Mutating a minibinder against recombination protein NinB

Target, recombination protein NinB: MTDIDLPGEGDTWRTIAQNRYQWPILHAWAKQKQWPINGEMMWITAEDYKDILTAAFEKETNPRIAKGYDGGIVMLGRRTSKYGKKKFAEWIEWLNAATAVTGIKVPASRWQWDEAA

Starting minibinder: DNNMTLKEAIKKSSDFLNSKEIKKASRKELLKRYAAFSLFYMESVAMGKASDEDIKKAEKVFKIFEKLLKKK

Computed backbone of the complex, before any changes:
């Protein structure tokens, strides 16, 4: 068995943990808040919210991302797995603030506690 | 959108940013107000309720928030 140049577990683990942290929040958004599409409030996916909210976090002031056509999302989001540690922490801080303002409730993640039970 | 227009949201944020309250505002409070304004702005644009004039004014508000958050 040969094993050469495996990715460092710390980098892979860090990236997975960071993205895992944001997705529970984004799924709560998808369940609890509608977004206007062509003037109508519609339910959209967590992936759609990632695109919308990263554009808001990155201070994208071009409103093209907010005007959907044909029922599609026209947002160009960011790949948060490409954020460095500092930027990802800032993104989560912003996302938590935005979540608190909307009143969206994020379920506590107790994966480790549930597994221990 | 409780009958608030983007123009009114801009005024509310501007009043806060020019008030004495800004001296006492924590980073967390600034960030909450920034996120609230950003979300309202995005929703207003998505609903077609944002004029070009108000979009330009909102950009100035964003820049002020950014500057303050960098200092914290």
């Amino acid at each position: 068995m040969t094993d050469i140049d495996l990715p460092g577990e710390g980098d892979t683990w860090r990236t997975i943990a960071q993205n895992r942290y944001q997705w529970p929040i984004l799924h709560a958004w998808a369940k609890q808040k509608q977004w206007p599409i062509n003037g109508e409030m519609m339910w959209i996916t967590a992936e759609d919210y990632k695109d919308i909210l990263t554009a808001a976090f990155e201070k994208e002031t071009n409103p093209r991302i907010a005007k959907g056509y044909d029922g599609g999302i026209v947002m160009l989001g960011r790949r948060t797995s490409k954020y460095g540690k500092k930027k990802f922490a800032e993104w989560i801080e912003w996302l938590n603030a935005a979540t608190a303002v909307t009143g969206i409730k994020v379920p506590a993640s107790r994966w480790q506690w549930d597994e221990a039970a | 959108d409780n009958n608030m227009t983007l123009k009114e949201a801009i005024k509310k944020s501007s009043d806060f940013l020019n008030s004495k309250e800004i001296k006492k505002a924590s980073r967390k409070e600034l960030l909450k107000r920034y996120a609230a304004f950003s979300l309202f702005y995005m929703e207003s644009v998505a609903m077609g309720k944002a004029s070009d004039e108000d979009i330009k004014k909102a950009e100035k508000v964003f820049k002020i928030f950014e500057k303050l958050l960098k200092k914290k």

All structures and binding effects described here are inferred by computation, not observed in experiments.

The first step, E43D, is expected to reduce affinity. Glu43, in the binder's third helix, forms a salt bridge with NinB Lys33 and rests against NinB Trp35. Aspartate keeps the charge but is one methylene shorter, and it loses the bridge and only grazes the target's Trp35 and Pro36. Binder Met42 also leaves NinB Ile65. Reach seems to matter here, so the starting sequence remains the working design.

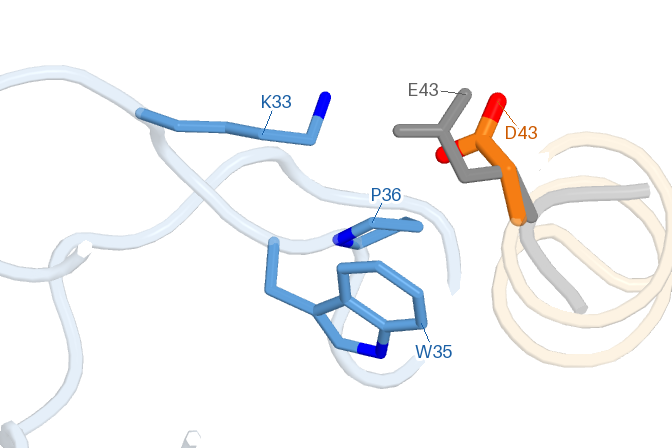
E43D beside NinB Lys33, Trp35 and Pro36, with the old side chain in gray, the new one in orange and target residues in blue. These views use one predicted model apiece and draw its polar contacts as dashes; the text goes by what most predictions agree on, which may be fewer bonds.

With R27Q, the modelled interface deteriorates. Arg27, in the same binder helix, pairs with NinB Glu93, whereas the shorter, neutral glutamine finds no lasting partner. The missing salt bridge is the likely cost, and arginine stays.

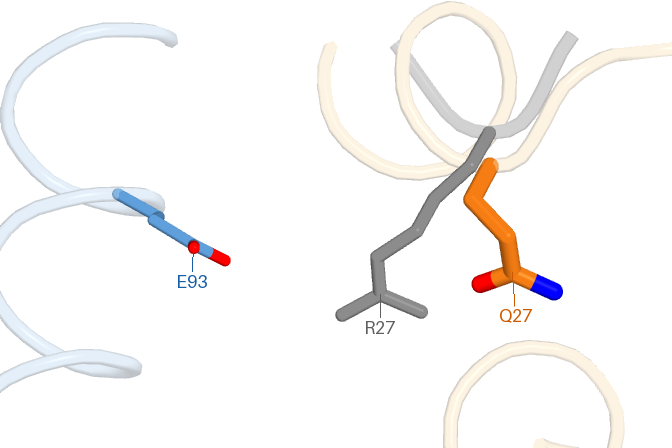
R27Q and NinB Glu93.

Next comes A35Y+I55M, which is expected to reduce affinity sharply. Binder Ala35 fits against Trp94, Ala97 and Ala98 on a target helix, while Ile55, in the binder's fourth helix, has no consistent contact. The variant cannot be placed reliably on NinB. A tyrosine ring probably overfills the space occupied by a methyl group, although this step cannot separate the two mutations. Neither is kept.

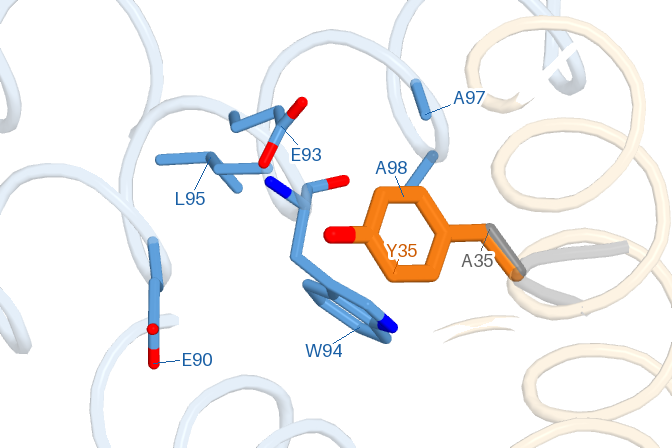
A35Y, with the variant laid onto the earlier design's pose, near NinB Trp94, Ala97 and Ala98.

L31S lowers the predicted affinity. Binder Leu31 covers NinB Glu93, Trp94 and Ala97, but the small, polar serine merely brushes Ala97. Binder Lys32 settles against NinB Val101, apparently without making up for the lost hydrophobic surface. Leucine is retained.

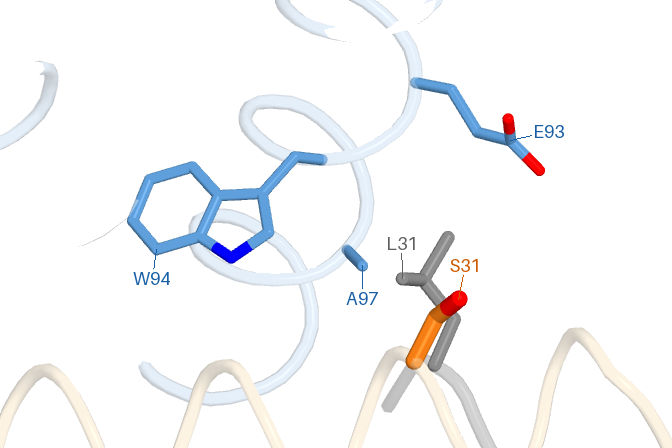
L31S opposite NinB Glu93, Trp94 and Ala97.

The pair E43D+E66N also makes the modelled interface deteriorate. It shortens binder Glu43 again and removes the charge of Glu66, which lies in the binder's fourth helix against NinB Lys59. No dependable binding arrangement emerges, so the new contacts are unknown. Because E43D is unfavorable alone, the effect of E66N remains uncertain, and both are dropped.

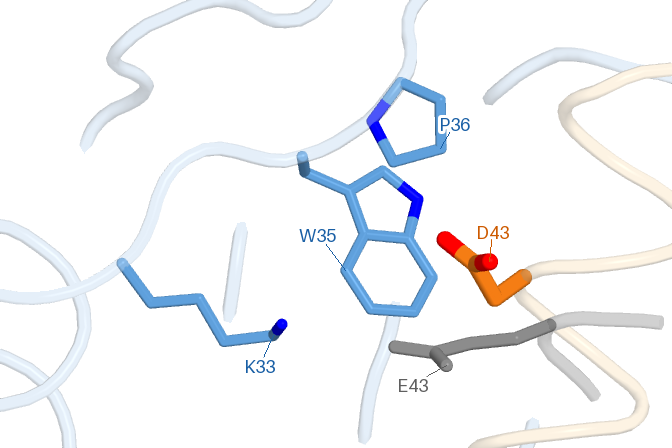
E43D, one mutation of the pair, near NinB Lys33, Trp35 and Pro36.

L31P is expected to reduce affinity. Proline holds none of leucine's contacts with NinB Glu93, Trp94 and Ala97. The salt bridge from binder Arg27 disappears too, as does the contact of binder Met42 with NinB Ile65. Proline cannot donate a backbone hydrogen bond, and a disturbed helix could explain these wider losses. The working design is unchanged.

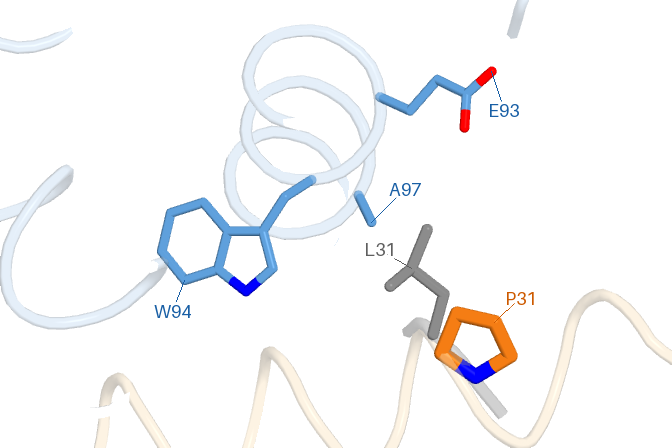
L31P with NinB Glu93, Trp94 and Ala97.

I55Q leaves the predicted affinity about the same. Binder Ile55 has no regular partner on the target, and glutamine only skims Thr61 in a NinB loop. This peripheral position appears to tolerate a polar side chain, but with no gain the mutation is set aside.

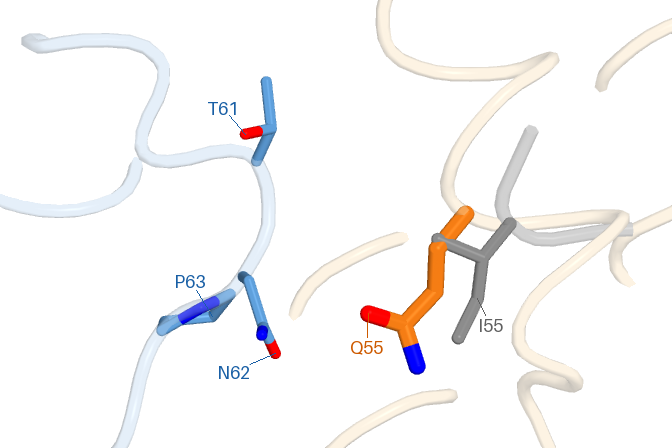
I55Q near NinB Thr61, Asn62 and Pro63.

With A36G, the modelled interface holds roughly steady. The methyl group of binder Ala36 meets NinB Val101, and glycine keeps just a trace of that contact. The methyl apparently contributes little, though removing it brings no benefit and alanine remains.

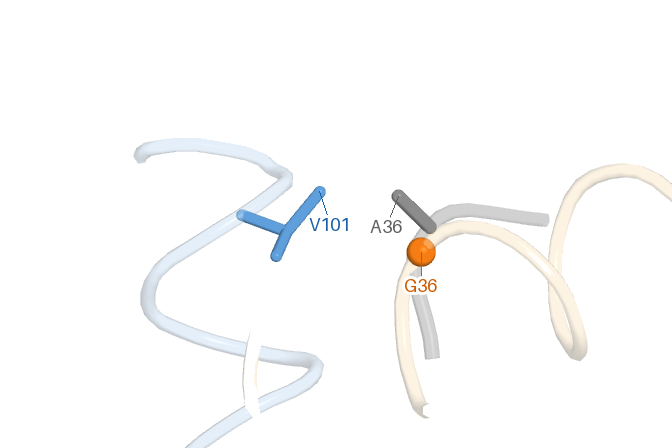
A36G and NinB Val101.

D1S+K32Y is expected to enhance affinity. Binder residue 1 lies in a loop and has no lasting target contact as either aspartate or serine. In the third helix, Lys32 only grazes NinB Ala97, Ala100 and Val101, whereas tyrosine lies firmly against them. A flat ring suits this patch of small hydrophobic side chains better than a flexible, charged lysine. Binder Ile55 also gains contact with NinB Pro63. Tyr32 is the plausible source of the gain, but it is not tested alone, and both mutations enter the working design.

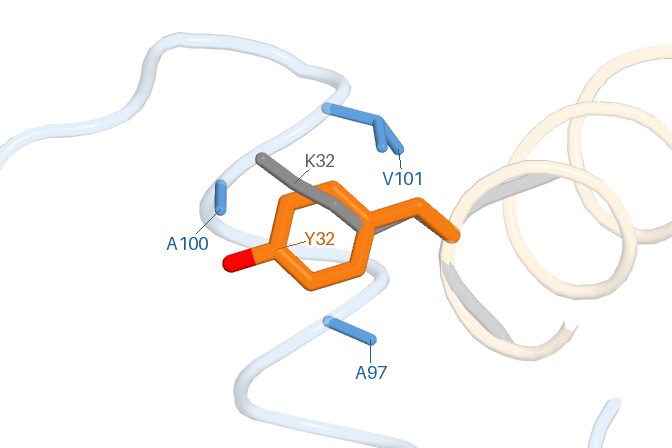
K32Y against NinB Ala97, Ala100 and Val101.

On this new background, A35G makes the modelled interface deteriorate severely. Without the methyl group that binder Ala35 sets against NinB Trp94, Ala97 and Ala98, the binder has no trustworthy placement. Glycine probably leaves a cavity and loosens the helix. The same substitution is tolerated at neighboring position 36, which suggests that the precise fit at position 35 is what counts. Alanine is kept.

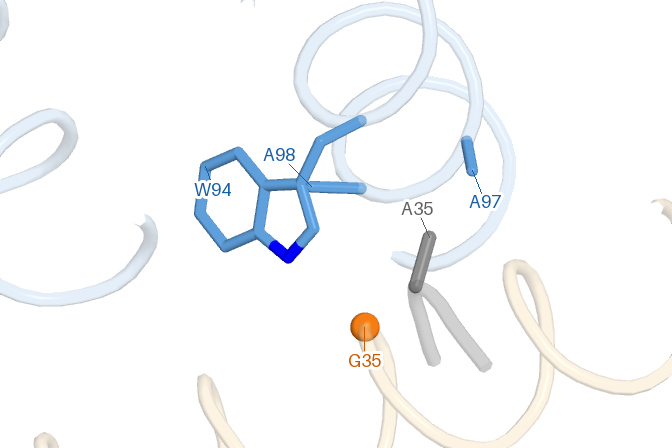
A35G facing NinB Trp94, Ala97 and Ala98.

L31Y brings a large fall in predicted affinity. Tyrosine keeps leucine's contacts with NinB Glu93 and Trp94 but loses Ala97. Binder Tyr32 also loses that alanine, and binder Val45 and Ile55 part from NinB Pro63. The rigid ring may shift the binder enough to spoil contacts some distance away, and the mutation is discarded.

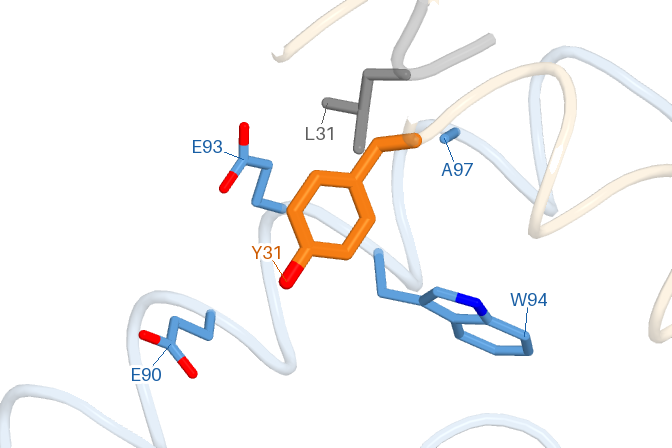
L31Y among NinB Glu90, Glu93, Trp94 and Ala97.

L39K is expected to reduce affinity greatly. Binder Leu39, in the third helix, nestles against NinB Trp29 and Ala98, and the lysine variant yields no reliable complex. Burying a charge among these nonpolar groups would mean stripping away its water, a likely reason for the result. Leu39 stays.

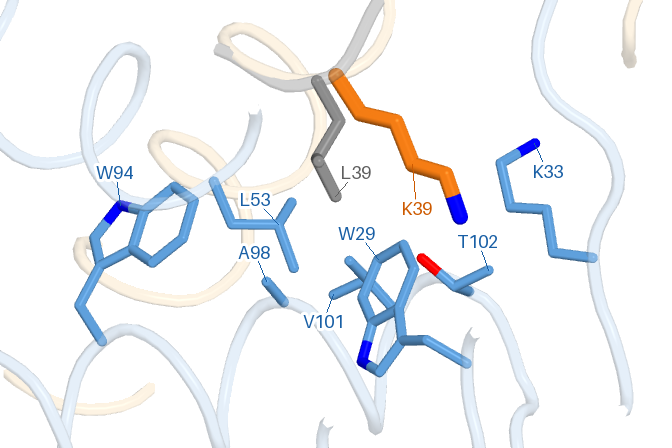
L39K, with the variant laid onto the earlier design's pose, near NinB Trp29, Trp94 and Ala98.

With L31W, the modelled interface deteriorates. Tryptophan keeps leucine's contacts with NinB Glu93 and Trp94, reaches the target's Phe57 and Glu90, and forms a hydrogen bond to Glu93. Yet both it and binder Tyr32 lose NinB Ala97. Every replacement tried for Leu31 weakens or removes its contact with that alanine, suggesting that a close fit there matters more than extra contacts. The contacts do not clearly explain why tyrosine fares worse than the larger tryptophan. The working design keeps leucine.

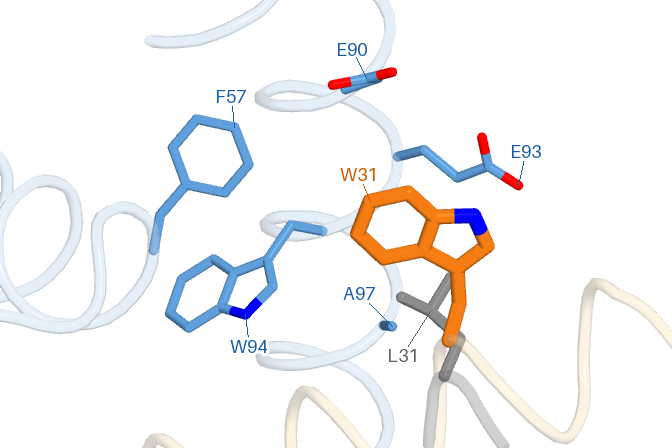
L31W with NinB Phe57, Glu90, Glu93, Trp94 and Ala97.

Y41F is expected to enhance affinity. Tyr41, in the binder's third helix, lightly touches Glu60 and Thr61 of a NinB loop. Phenylalanine makes no persistent target contact at this stage, and binder Ile55 loses NinB Pro63, so the contacts do not account for the gain. Removing the hydroxyl may spare the cost of partly burying a polar group. Phe41 joins the working design.

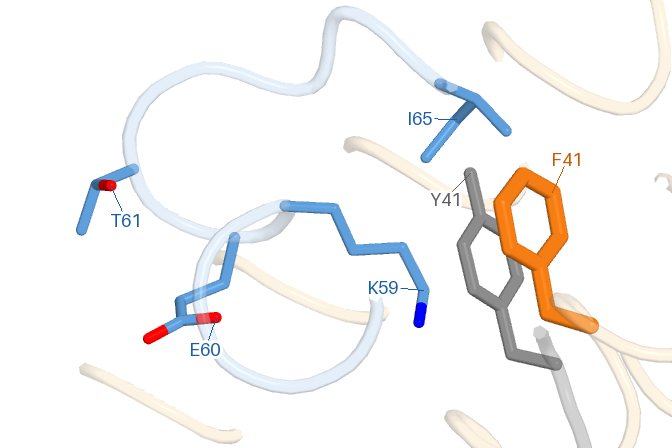
Y41F beside NinB Lys59, Glu60, Thr61 and Ile65.

The modelled interface improves with A46I. Binder Ala46, farther along the same helix, touches NinB Trp35, while the larger isoleucine reaches the target's Ile52 and Ile65. The surrounding contacts adjust: binder Leu39 gains NinB Trp94, binder Val45 gains NinB Thr61, and binder Met42 exchanges NinB Trp35 for Glu60. The branched side chain seems to fill hydrophobic space that alanine leaves open, and it is carried forward.

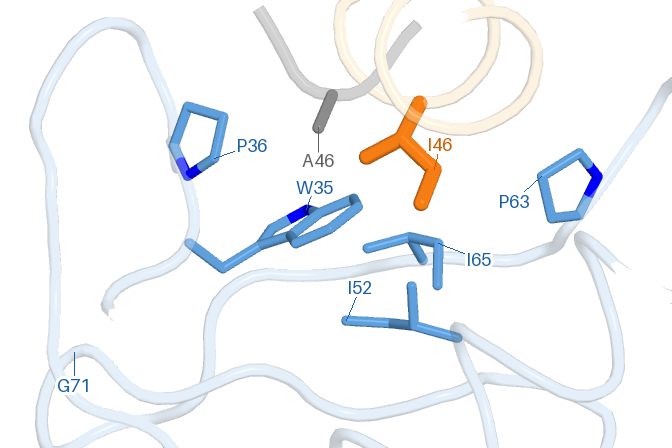
A46I with NinB Trp35, Ile52 and Ile65.

M42I makes little difference to the predicted affinity. Methionine and isoleucine at this binder position both lie against NinB Ala55, Ala56 and Glu60. Binder Ser38 picks up NinB Ala56, while binder Leu39 loses NinB Trp94. Either hydrophobic shape appears to serve, and the working design retains methionine.

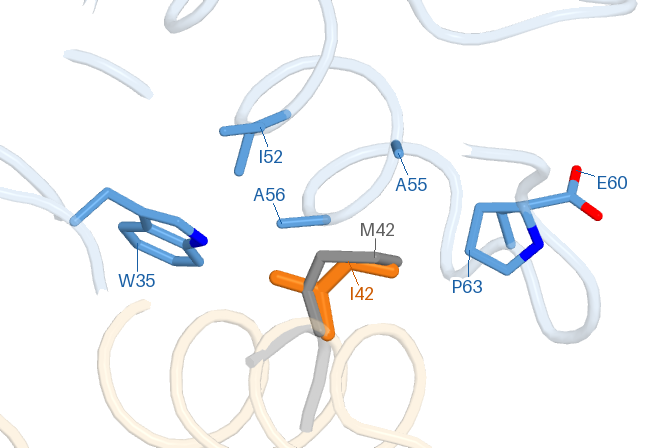
M42I against NinB Ala55, Ala56 and Glu60.

Y34K is expected to reduce affinity. In the working design, Tyr34 of the binder's third helix forms a hydrogen bond with NinB Lys59 and leans on NinB Trp94. Lysine gives up both interactions and puts a positive charge near the target's Lys59. Repulsion probably compounds the loss of the ring, and the mutation is not adopted.

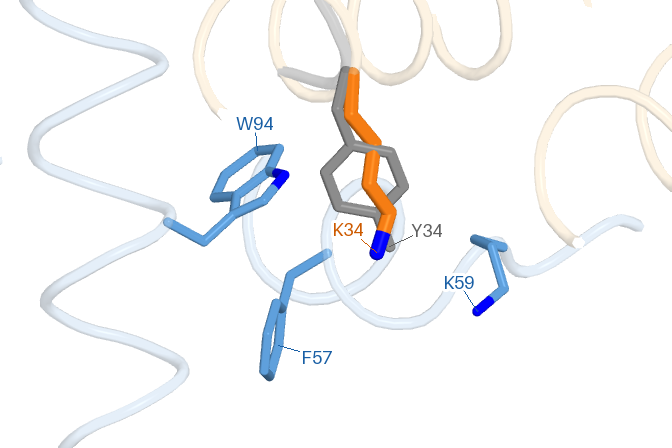
Y34K near NinB Phe57, Lys59 and Trp94.

The best design overall carries D1S+K32Y+Y41F+A46I. It is expected to have much higher affinity than the starting minibinder, and its interface is modelled with confidence.

Final minibinder: SNNMTLKEAIKKSSDFLNSKEIKKASRKELLYRYAAFSLFFMESVIMGKASDEDIKKAEKVFKIFEKLLKKK

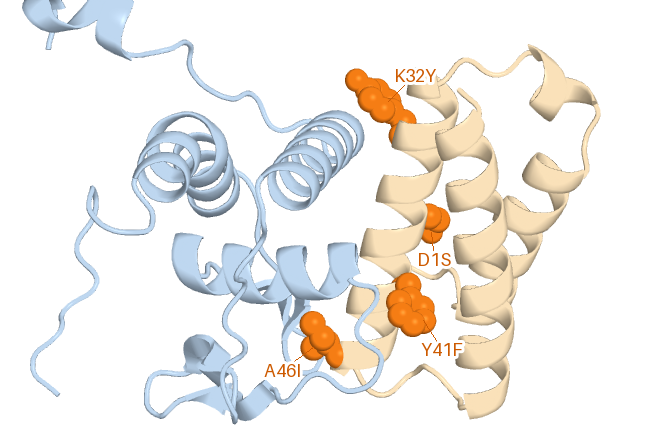
The final complex, with NinB in pale blue, the binder in pale orange and the side chains that differ from the start as orange spheres.

The predictions favor a binder that lays one largely hydrophobic helix face against NinB. Facing the target helix that carries Trp94 and Ala97, the preferred binder residues are leucine at position 31 and alanine at 35, with Tyr32, gained alongside Ser1, covering the target's Ala97, Ala100 and Val101. Binder Leu39 supplies a nonpolar side chain for NinB Trp29, Trp94 and Ala98. Farther along the binder, position 42 accepts methionine or isoleucine, and position 46 favors isoleucine, which reaches NinB Ile52 and Ile65. Phenylalanine is preferred to tyrosine at binder position 41, where in the final model it rests on NinB Lys59 and Thr61.

Around this core, the predictions favor binder Arg27 opposite NinB Glu93 and binder Tyr34 as a hydrogen-bond partner for NinB Lys59. That lysine also pairs with binder Glu66, whose contribution is not isolated. Glutamate is preferred to aspartate at binder position 43, although in the final model it lies against NinB Trp35 and Pro36 without its original salt bridge. Binder positions 36 and 55 tolerate the single substitutions tried. The changes to avoid in the binder are serine, proline or an aromatic ring at 31, glycine and probably bulky residues at 35, loss of the charge at 27, and lysine at 34 or 39.